Computed effects of mutations in a 65-residue minibinder against a DUF1850 domain-containing protein

The target is a DUF1850 domain-containing protein, and the sequence used may be one domain of it.

Target sequence: MIGLCLMLAAGVNIVRLDLPDGRFGLRWVHSIEKVEWQEDWRADGTGLSLTLARIKGSGAGMEPPEGARLRDGWYEWRPGVPPLPRLILGRSDAVADHVLCIGGDCRPLWAYIAGTNPVTLEPCHAP

Starting binder sequence: MTEKEVALEAFYAFLIRMGVKISFKKAEKAFEKFLDFVGDKKDEIIKKGVGFDEYWDEIKKILKQ

Co-folded model of the target and the binder:
């Protein structure tokens, strides 16, 4: 079964999370415009795939890509990019953390791994 | 991985997440130009892997070059 591993940049495997259907979401807020972003991701044997991205409302300060469609107050698009072998998310005291959503349960990254250093996300298997 | 390599991968992922269609090699070139632009702030950006959304307008200009 494919899960999601969260670790620090030193390669230490700190947290292993089960993924229903290999799916997780990321939410974050633009640090200046305060516009919410949401991303739907899938983890599988090819890596991490960004399957859908959306921006709340007008997208002030951040222009959606060409082909984005307005749906229920969100601009949505399908990025169409190859899977990533890993996803590195930066952190600092100065910006709001990414929120990781699995099966409707949403928690900031710091709730899993304390501190302000980058977090690496990777697909991982049960041992 | 060095801190700079980590920050580069965070930058590349940021571009992908913003909908930019770009190779990793081209993203690396854009990252070097971005670090030059931010000057004194580059060490903090490299260490934390953040700040890309704050400079998105400038990053877009760099990507158009």
């Amino acid at each position: 079964m494919i899960g999601l591993c969260l670790m620090l940049a030193a390669g230490v495997n700190i947290v292993r999370l089960d993924l229903p259907d290999g799916r997780f979401g990321l939410r974050w807020v633009h640090s200046i415009e305060k516009v919410e972003w949401q991303e739907d991701w899938r983890a599988d044997g090819t890596g991490l795939s960004l399957t859908l991205a959306r921006i709340k409302g007008s997208g002030a300060g951040m222009e959606p890509p060409e082909g984005a469609r307005l749906r229920d107050g969100w601009y949505e698009w399908r990025p169409g990019v190859p899977p990533l072998p890993r996803l590195i998310l930066g952190r600092s005291d100065a910006v709001a953390d990414h929120v990781l959503c699995i099966g409707g349960d949403c928690r900031p990254l710091w709730a899993y791994i304390a501190g302000t250093n980058p977090v690496t996300l990777e697909p991982c298997h049960a041992p | 991985m060095t801190e700079k390599e980590v920050a580069l991968e965070a930058f590349y992922a940021f571009l992908i997440r913003m909908g930019v269609k770009i190779s990793f090699k081209k993203a690396e070139k854009a990252f070097e130009k971005f670090l030059d632009f931010v000057g004194d702030k580059k060490d903090e950006i490299i260490k934390k892997g953040v700040g890309f959304d704050e400079y998105w307008d400038e990053i877009k200009k760099i990507l158009k070059q």

Every structure and every outcome described here is a computational prediction; nothing has been measured in an assay.

The first step makes one mutation, p.Val50Ile, in the loop between helix 3 and helix 4 of the binder. It comes out behind the starting design in the prediction, so the starting design remains the baseline. Val50 sits against the target's Gly90 and Arg91. Ile50 keeps both neighbours and adds Ser92. The extra contact does not translate into a better result, and the contacts do not say why.

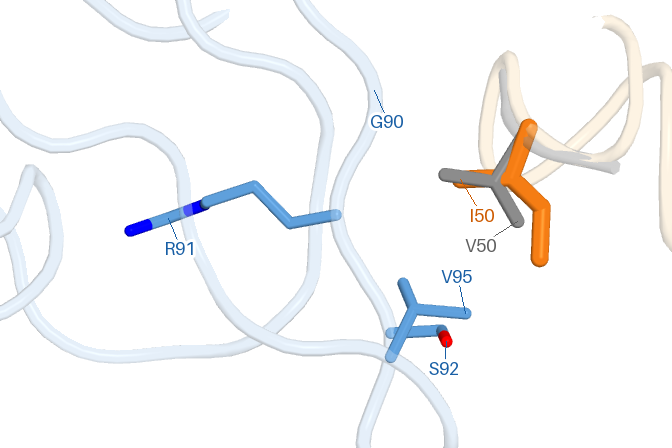
Close-up of p.Val50Ile with the target's Gly90, Arg91, Ser92 and Val95; the old side chain is gray, the new one orange and the target's residues blue. Each close-up shows one of several predicted models, with close polar atoms joined by dashes; the text counts only contacts that most of the models share.

The next mutation is p.Glu9Phe, in helix 1. In the prediction it falls far behind, and the baseline stands. Glu9 forms a salt bridge with the target's Arg86 and also lies against Ile88. With Phe9 the modelling does not settle on a reliable placement, so there are no new contacts to compare. A likely reason is charge: phenylalanine could still meet Ile88, but it has nothing to pair with Arg86.

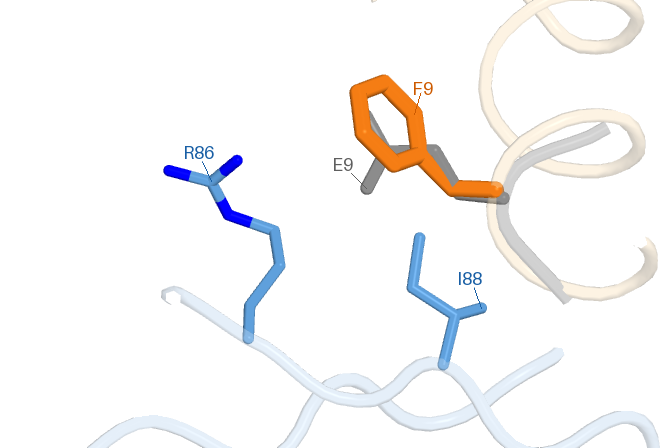
Close-up of p.Glu9Phe with the target's Arg86 and Ile88.

p.Val6Glu, near the start of helix 1, comes out level with the baseline in the prediction and is not carried forward. Val6 touches the target's Ile88 and Pro118, whereas Glu6 keeps only Ile88. Elsewhere, the binder's Lys48 gains a hydrogen bond to Asn117 and loses its packing against Thr116. These small gains and losses may roughly cancel.

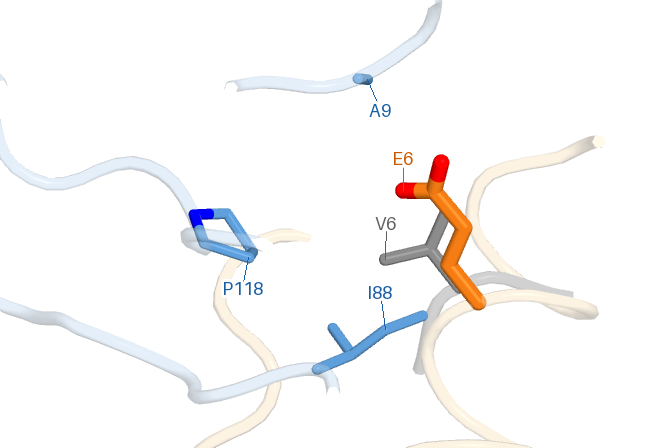
Close-up of p.Val6Glu with the target's Ala9, Ile88 and Pro118.

p.Ala10Glu, also in helix 1, comes out far behind in the prediction, leaving the baseline as it was. Ala10 is a small side chain resting on the target's Ile88. The model finds no dependable position for the Glu10 variant. Glutamate is both larger and charged, which probably suits a close contact with a hydrophobic isoleucine poorly.

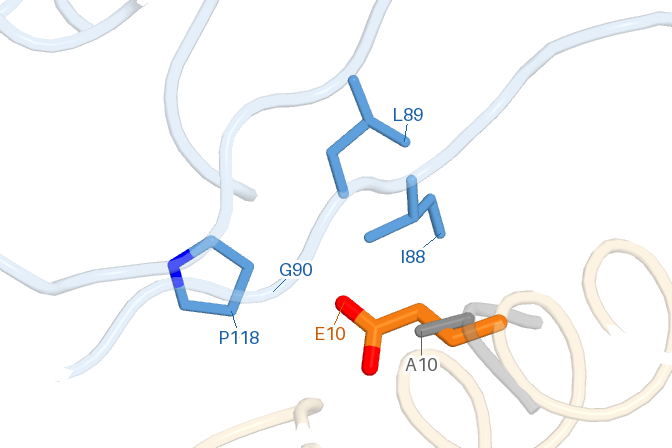
Close-up of p.Ala10Glu with the target's Ile88, Leu89, Gly90 and Pro118.

The following step returns to position 9 with p.Glu9Tyr. This too lands far behind the baseline in the prediction and is dropped. The residue replaced is again the partner of the target's Arg86 and a neighbour of Ile88, and again the model gives no trustworthy pose. Tyrosine has a polar hydroxyl that phenylalanine lacks, but it is not negatively charged, so the loss of the salt bridge remains the simplest inference.

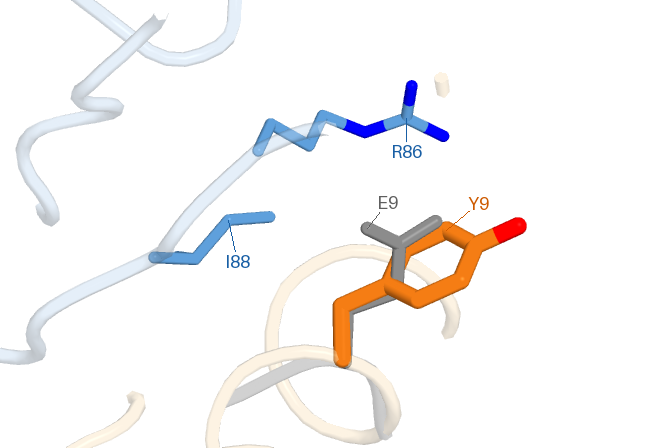
Close-up of p.Glu9Tyr, with the variant laid onto the earlier design's pose and the target's Arg86 and Ile88 drawn.

Three mutations come together in the next step: p.Arg17Met in helix 1, p.Glu54Met in the loop before helix 4, and p.Trp56Phe in helix 4. The combination comes out behind in the prediction, and the baseline is kept. Arg17 packs against the target's Glu39, Trp41 and Leu50, forms a salt bridge with Glu39 and hydrogen-bonds to His98. Met17 instead meets Leu26, Trp28, Glu39 and Leu89. Met54 still touches Ile32, as Glu54 does, and Phe56 still touches Met62, as Trp56 does. The lost charge pairing at position 17 is a plausible cause, but this step cannot separate the three mutations.

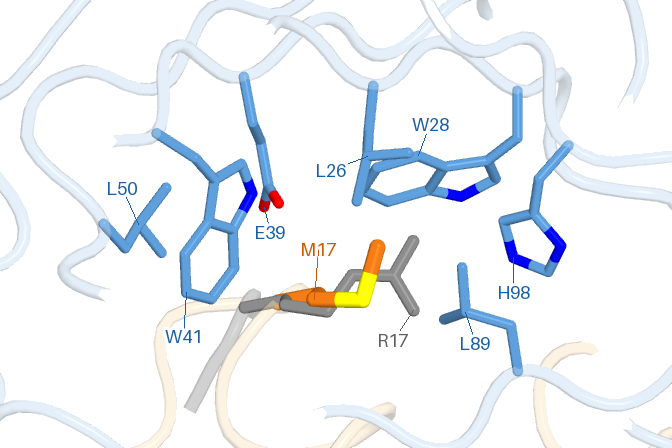
Close-up of p.Arg17Met with the target's Leu26, Trp28, Glu39, Trp41, Leu50, Leu89 and His98.

p.Arg17Asn then changes position 17 alone. The prediction puts it far behind, and the baseline does not move. Arg17 combines a salt bridge to the target's Glu39 with a hydrogen bond to His98 and packing on Trp41 and Leu50. Asn17 yields no reliable pose. Asparagine is polar but shorter and uncharged, so it probably cannot replace the pairing with Glu39.

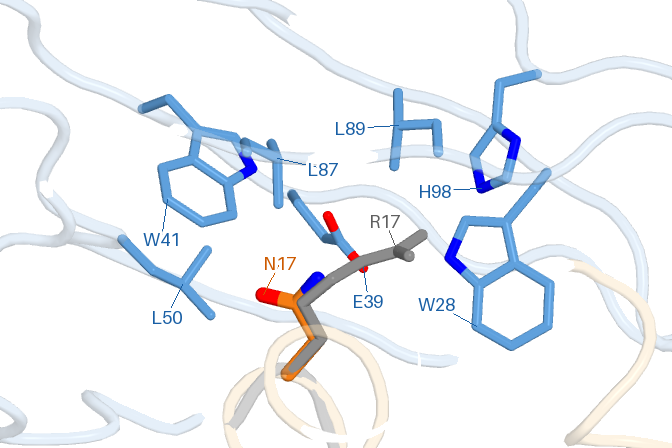
Close-up of p.Arg17Asn, with the variant laid onto the earlier design's pose and the target's Trp28, Glu39, Trp41, Leu50, Leu87, Leu89 and His98 drawn.

p.Glu9Ser puts a small polar residue at position 9 of helix 1. It trails the baseline by a wide margin in the prediction and goes no further. Serine is much smaller than phenylalanine or tyrosine, yet it shares their lack of negative charge, and the model once more fails to place the binder with confidence. Since bulky and small replacements fare alike, the missing partner for the target's Arg86 is a better explanation than size.

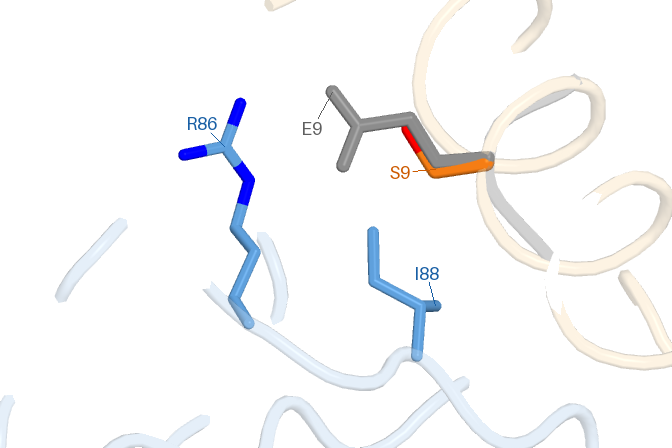
Close-up of p.Glu9Ser, with the variant laid onto the earlier design's pose and the target's Arg86 and Ile88 drawn.

p.Arg17Leu tests a hydrophobic side chain at position 17. It comes out far behind in the prediction, and the baseline is retained. Leucine could in principle suit the target's Trp41 and Leu50, which Arg17 already touches, but it offers no charge to Glu39 and no hydrogen bond to His98. No confident placement emerges. Polar asparagine and greasy leucine thus share one deficit, the absence of a positive charge.

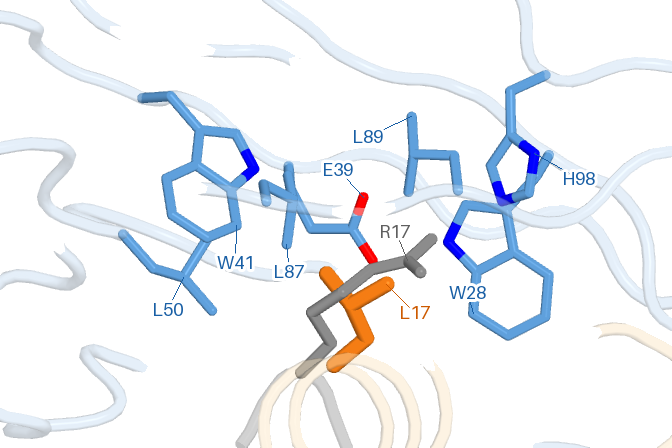
Close-up of p.Arg17Leu with the target's Trp28, Glu39, Trp41, Leu50, Leu87, Leu89 and His98.

p.Lys47Ile lies in helix 3, at the edge of the interface. The prediction places it far behind, so the baseline is unchanged. Neither Lys47 nor Ile47 makes more than marginal contact with the target's Pro118. The visible difference is next door: the binder's Lys48 loses its side-chain hydrogen bond to the backbone of Thr116 and its packing on that residue. That disturbance may contribute, though it seems modest beside so large a drop.

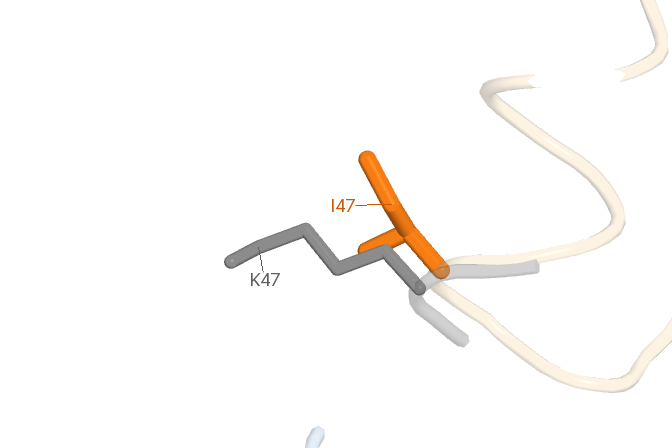
Close-up of p.Lys47Ile, with no target residue close enough to be drawn.

p.Asp53Trp, in the loop between helices 3 and 4, comes out behind in the prediction and is set aside. Asp53 packs on the target's Trp28 and His30, and its side chain hydrogen-bonds to both the side chain and the backbone of Ser31. Trp53 touches His30, Glu33 and Met62 instead. The binder's Glu54 picks up a hydrogen bond to Ser31, and Lys48 gains packing on Arg91. The new aromatic surface apparently does not make up for the lost polar contacts of the aspartate.

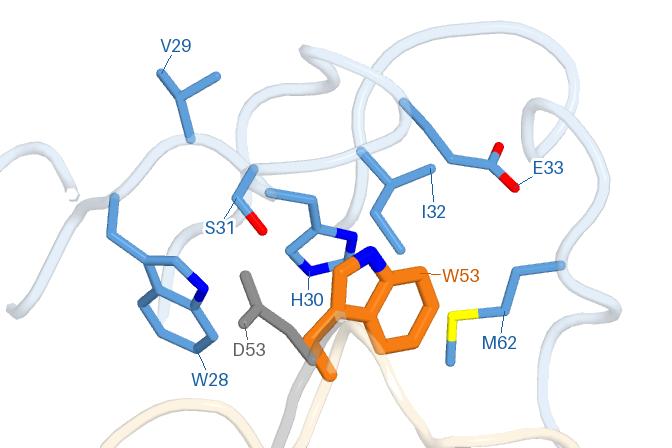
Close-up of p.Asp53Trp with the target's Trp28, Val29, His30, Ser31, Ile32, Glu33 and Met62.

Another step combines three mutations: p.Val6Glu and p.Ile16Leu in helix 1, and p.Ser23Thr in the loop that follows. Together they come out ahead in the prediction and become the new baseline. Glu6 keeps Ile88 of the target but not Pro118. Leu16 touches Val81, just as Ile16 does, and position 23 has no steady target contact with either residue. Around them, Lys48 gains a hydrogen bond to Asn117 and loses packing on Thr116, Val50 gains Ser92, and Tyr12 lets go of Leu84. p.Val6Glu alone was level, so the gain may need one or both of the other mutations, but the step itself does not show which.

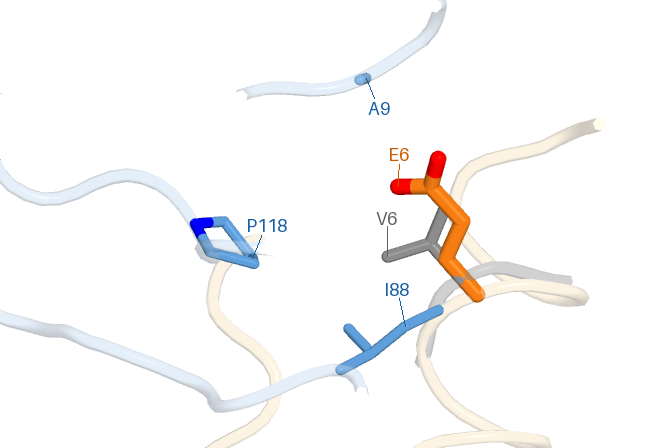
Close-up of p.Val6Glu with the target's Ala9, Ile88 and Pro118.

p.Leu16Ile reverses one of those three mutations while Glu6 and Thr23 stay. It comes out behind in the prediction, and the baseline keeps Leu16. This isolates position 16: in this background, leucine is preferred over isoleucine. Both residues pack on the target's Val81, and they are equally hydrophobic in broad terms, so the listed contacts do not explain the preference. Their different branching may matter.

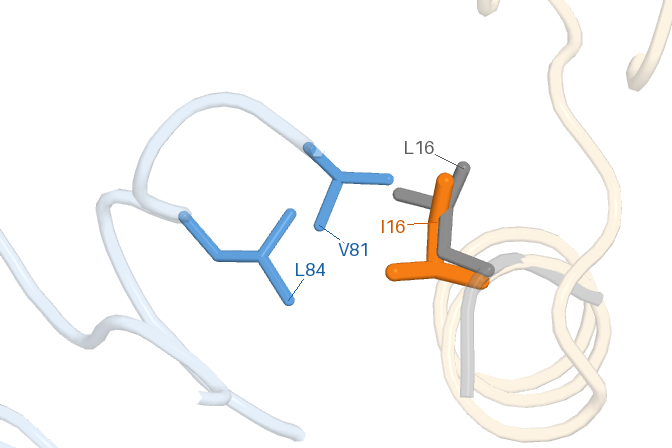
Close-up of p.Leu16Ile with the target's Val81 and Leu84.

p.Gly49Ala, in the loop just after helix 3, comes out ahead in the prediction and is carried forward. Gly49 and Ala49 both sit only marginally close to the target's Gly90 and Pro118. Elsewhere, Arg17 even loses its packing on Glu39 and its hydrogen bond to His98, while its salt bridge with Glu39 persists. The contacts therefore do not account for the gain. Alanine generally makes a backbone less flexible than glycine does, which could help this loop.

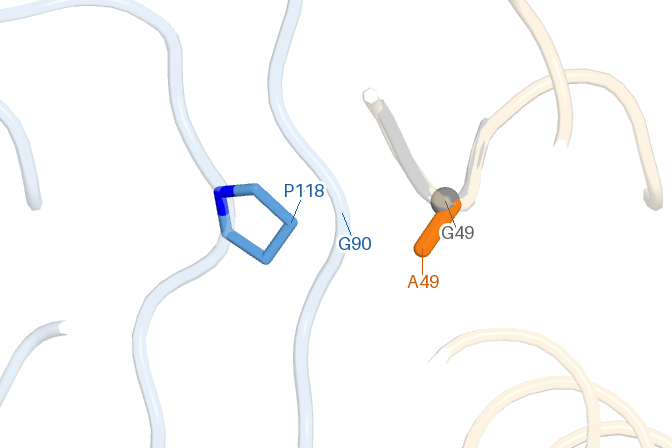
Close-up of p.Gly49Ala with the target's Gly90 and Pro118.

p.Val50Ile now gets a second test, on the updated baseline. This time it comes out level in the prediction, and Val50 is kept. Valine already touches the target's Gly90, Arg91 and Ser92 in this background, and isoleucine touches the same three. The binder's Lys60 also gains a salt bridge with Glu63, without a visible benefit to the outcome. With the local contacts unchanged, the extra carbon seems to add little.

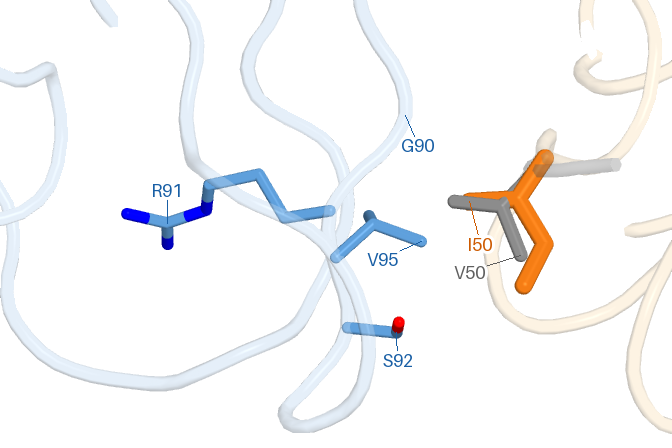
Close-up of p.Val50Ile with the target's Gly90, Arg91, Ser92 and Val95.

p.Ala13Asn, in helix 1, comes out ahead in the prediction and joins the baseline. Ala13 only grazes the target's Leu84 and Leu87. Asn13 packs on Leu87, and its side chain hydrogen-bonds to the backbone of Ile88. At the same time Glu6 regains contact with Pro118, and Ala49 now packs on that proline as well. The likely reason is that a polar side chain of moderate size adds a hydrogen bond where alanine can offer none.

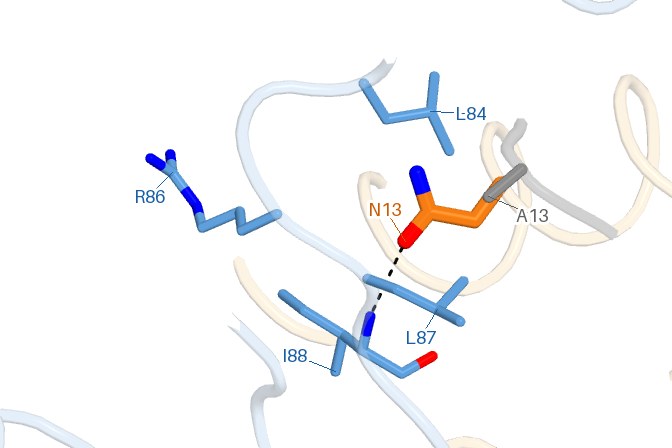
Close-up of p.Ala13Asn with the target's Leu84, Arg86, Leu87 and Ile88.

Three mutations are then made at once: p.Ala10Ile in helix 1, p.Ala49Thr in the loop after helix 3, and p.Asp57Glu in helix 4. The set comes out far behind in the prediction, and the baseline holds. Ile10 touches the target's Pro118 as well as Ile88, Thr49 keeps Pro118, and Glu57 comes only marginally near Gly61, where Asp57 has no steady contact. Arg17 regains its hydrogen bond to His98, and Val50 adds Val95. Against this, Lys48 loses its backbone-to-backbone hydrogen bond with Arg91 and its packing on Arg91 and Ser92. The added bulk at positions 10 and 49 may push this region out of place, but no single mutation can be blamed.

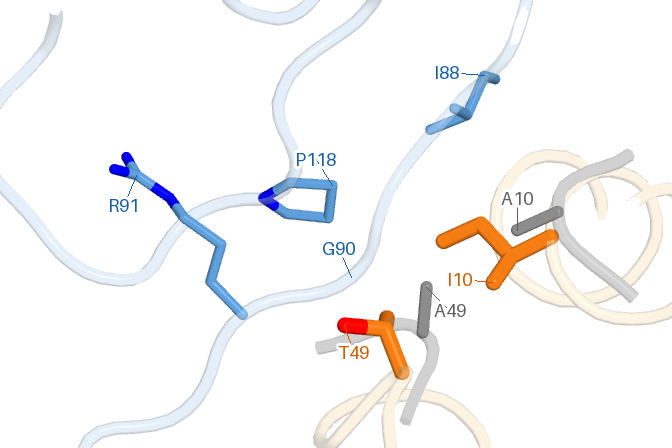
Close-up of p.Ala10Ile and p.Ala49Thr with the target's Ile88, Gly90, Arg91 and Pro118.

p.Glu54Trp, in the loop before helix 4, comes out level in the prediction and is not adopted. Glu54 packs on the target's Ile32. Trp54 keeps that contact and adds Ser31, while Arg17 regains its hydrogen bond to His98. The larger aromatic side chain finds more to touch, yet it brings no predicted advantage.

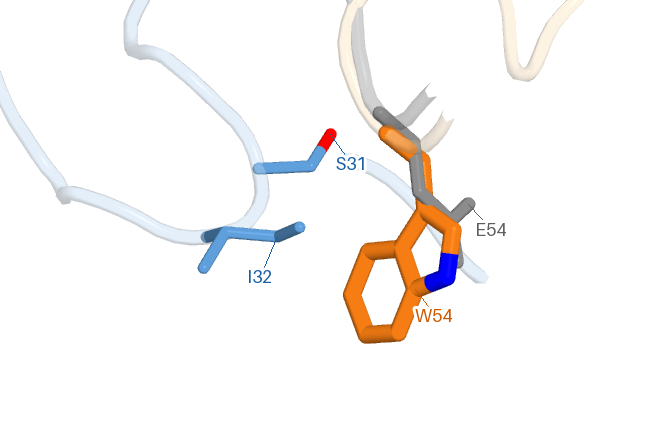
Close-up of p.Glu54Trp with the target's Ser31 and Ile32.

p.Glu54Ala goes the other way in size at the same position. It also comes out level in the prediction, so the baseline retains Glu54. Ala54 still packs on the target's Ile32. Charged, aromatic and small side chains all perform alike here, which suggests that this contact is undemanding.

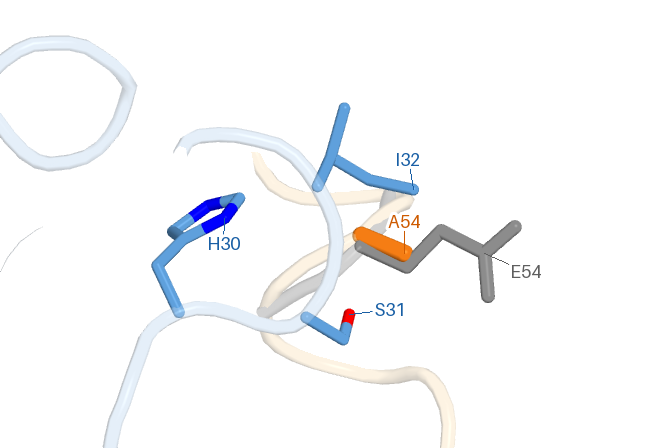
Close-up of p.Glu54Ala with the target's His30, Ser31 and Ile32.

The overall best design is thus the baseline that carries Glu6, Asn13, Leu16, Thr23 and Ala49. It comes out far ahead of the starting design in the prediction, and its modelled interface is confident.

Best binder sequence: MTEKEEALEAFYNFLLRMGVKITFKKAEKAFEKFLDFVGDKKDEIIKKAVGFDEYWDEIKKILKQ

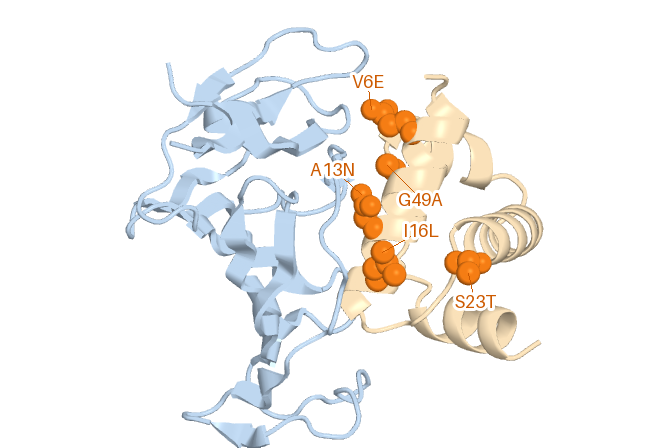
The whole final complex, with the target in pale blue, the binder in pale orange and the side chains that differ from the start as orange spheres.

For this target, the predictions favor a binder whose first helix carries two well-placed charges. Position 9 needs a negative side chain to pair with the target's Arg86: phenylalanine, tyrosine and serine all fall far behind glutamate. Position 17 needs a positive one to pair with Glu39 while packing beside Trp41 and Leu50. Asparagine and leucine fail there by a wide margin, and methionine fares poorly in a combination that does not isolate it.

Between these charges, the helix should fit closely. Position 10 favors small alanine against Ile88; glutamate is far worse, and isoleucine appears only within a losing trio. Position 13 rewards asparagine, which reaches the backbone of Ile88, and position 16 prefers leucine to isoleucine beside Val81. Position 6 accepts valine or glutamate about equally in the one direct comparison.

In the loop after helix 3, alanine is preferred to glycine at position 49, while threonine there is tested only in company. Valine suffices at position 50, where isoleucine is behind at first and level later. Aspartate serves position 53 better than tryptophan, in keeping with its hydrogen bonds to Ser31. Position 54 is permissive. Lysine should stay at position 47 despite its slight contact, and the neighbouring Lys48, never mutated itself, makes several polar contacts worth preserving. The main things to avoid are removing either key charge, crowding Ala10, and assuming that a larger side chain or an extra contact will improve predicted binding.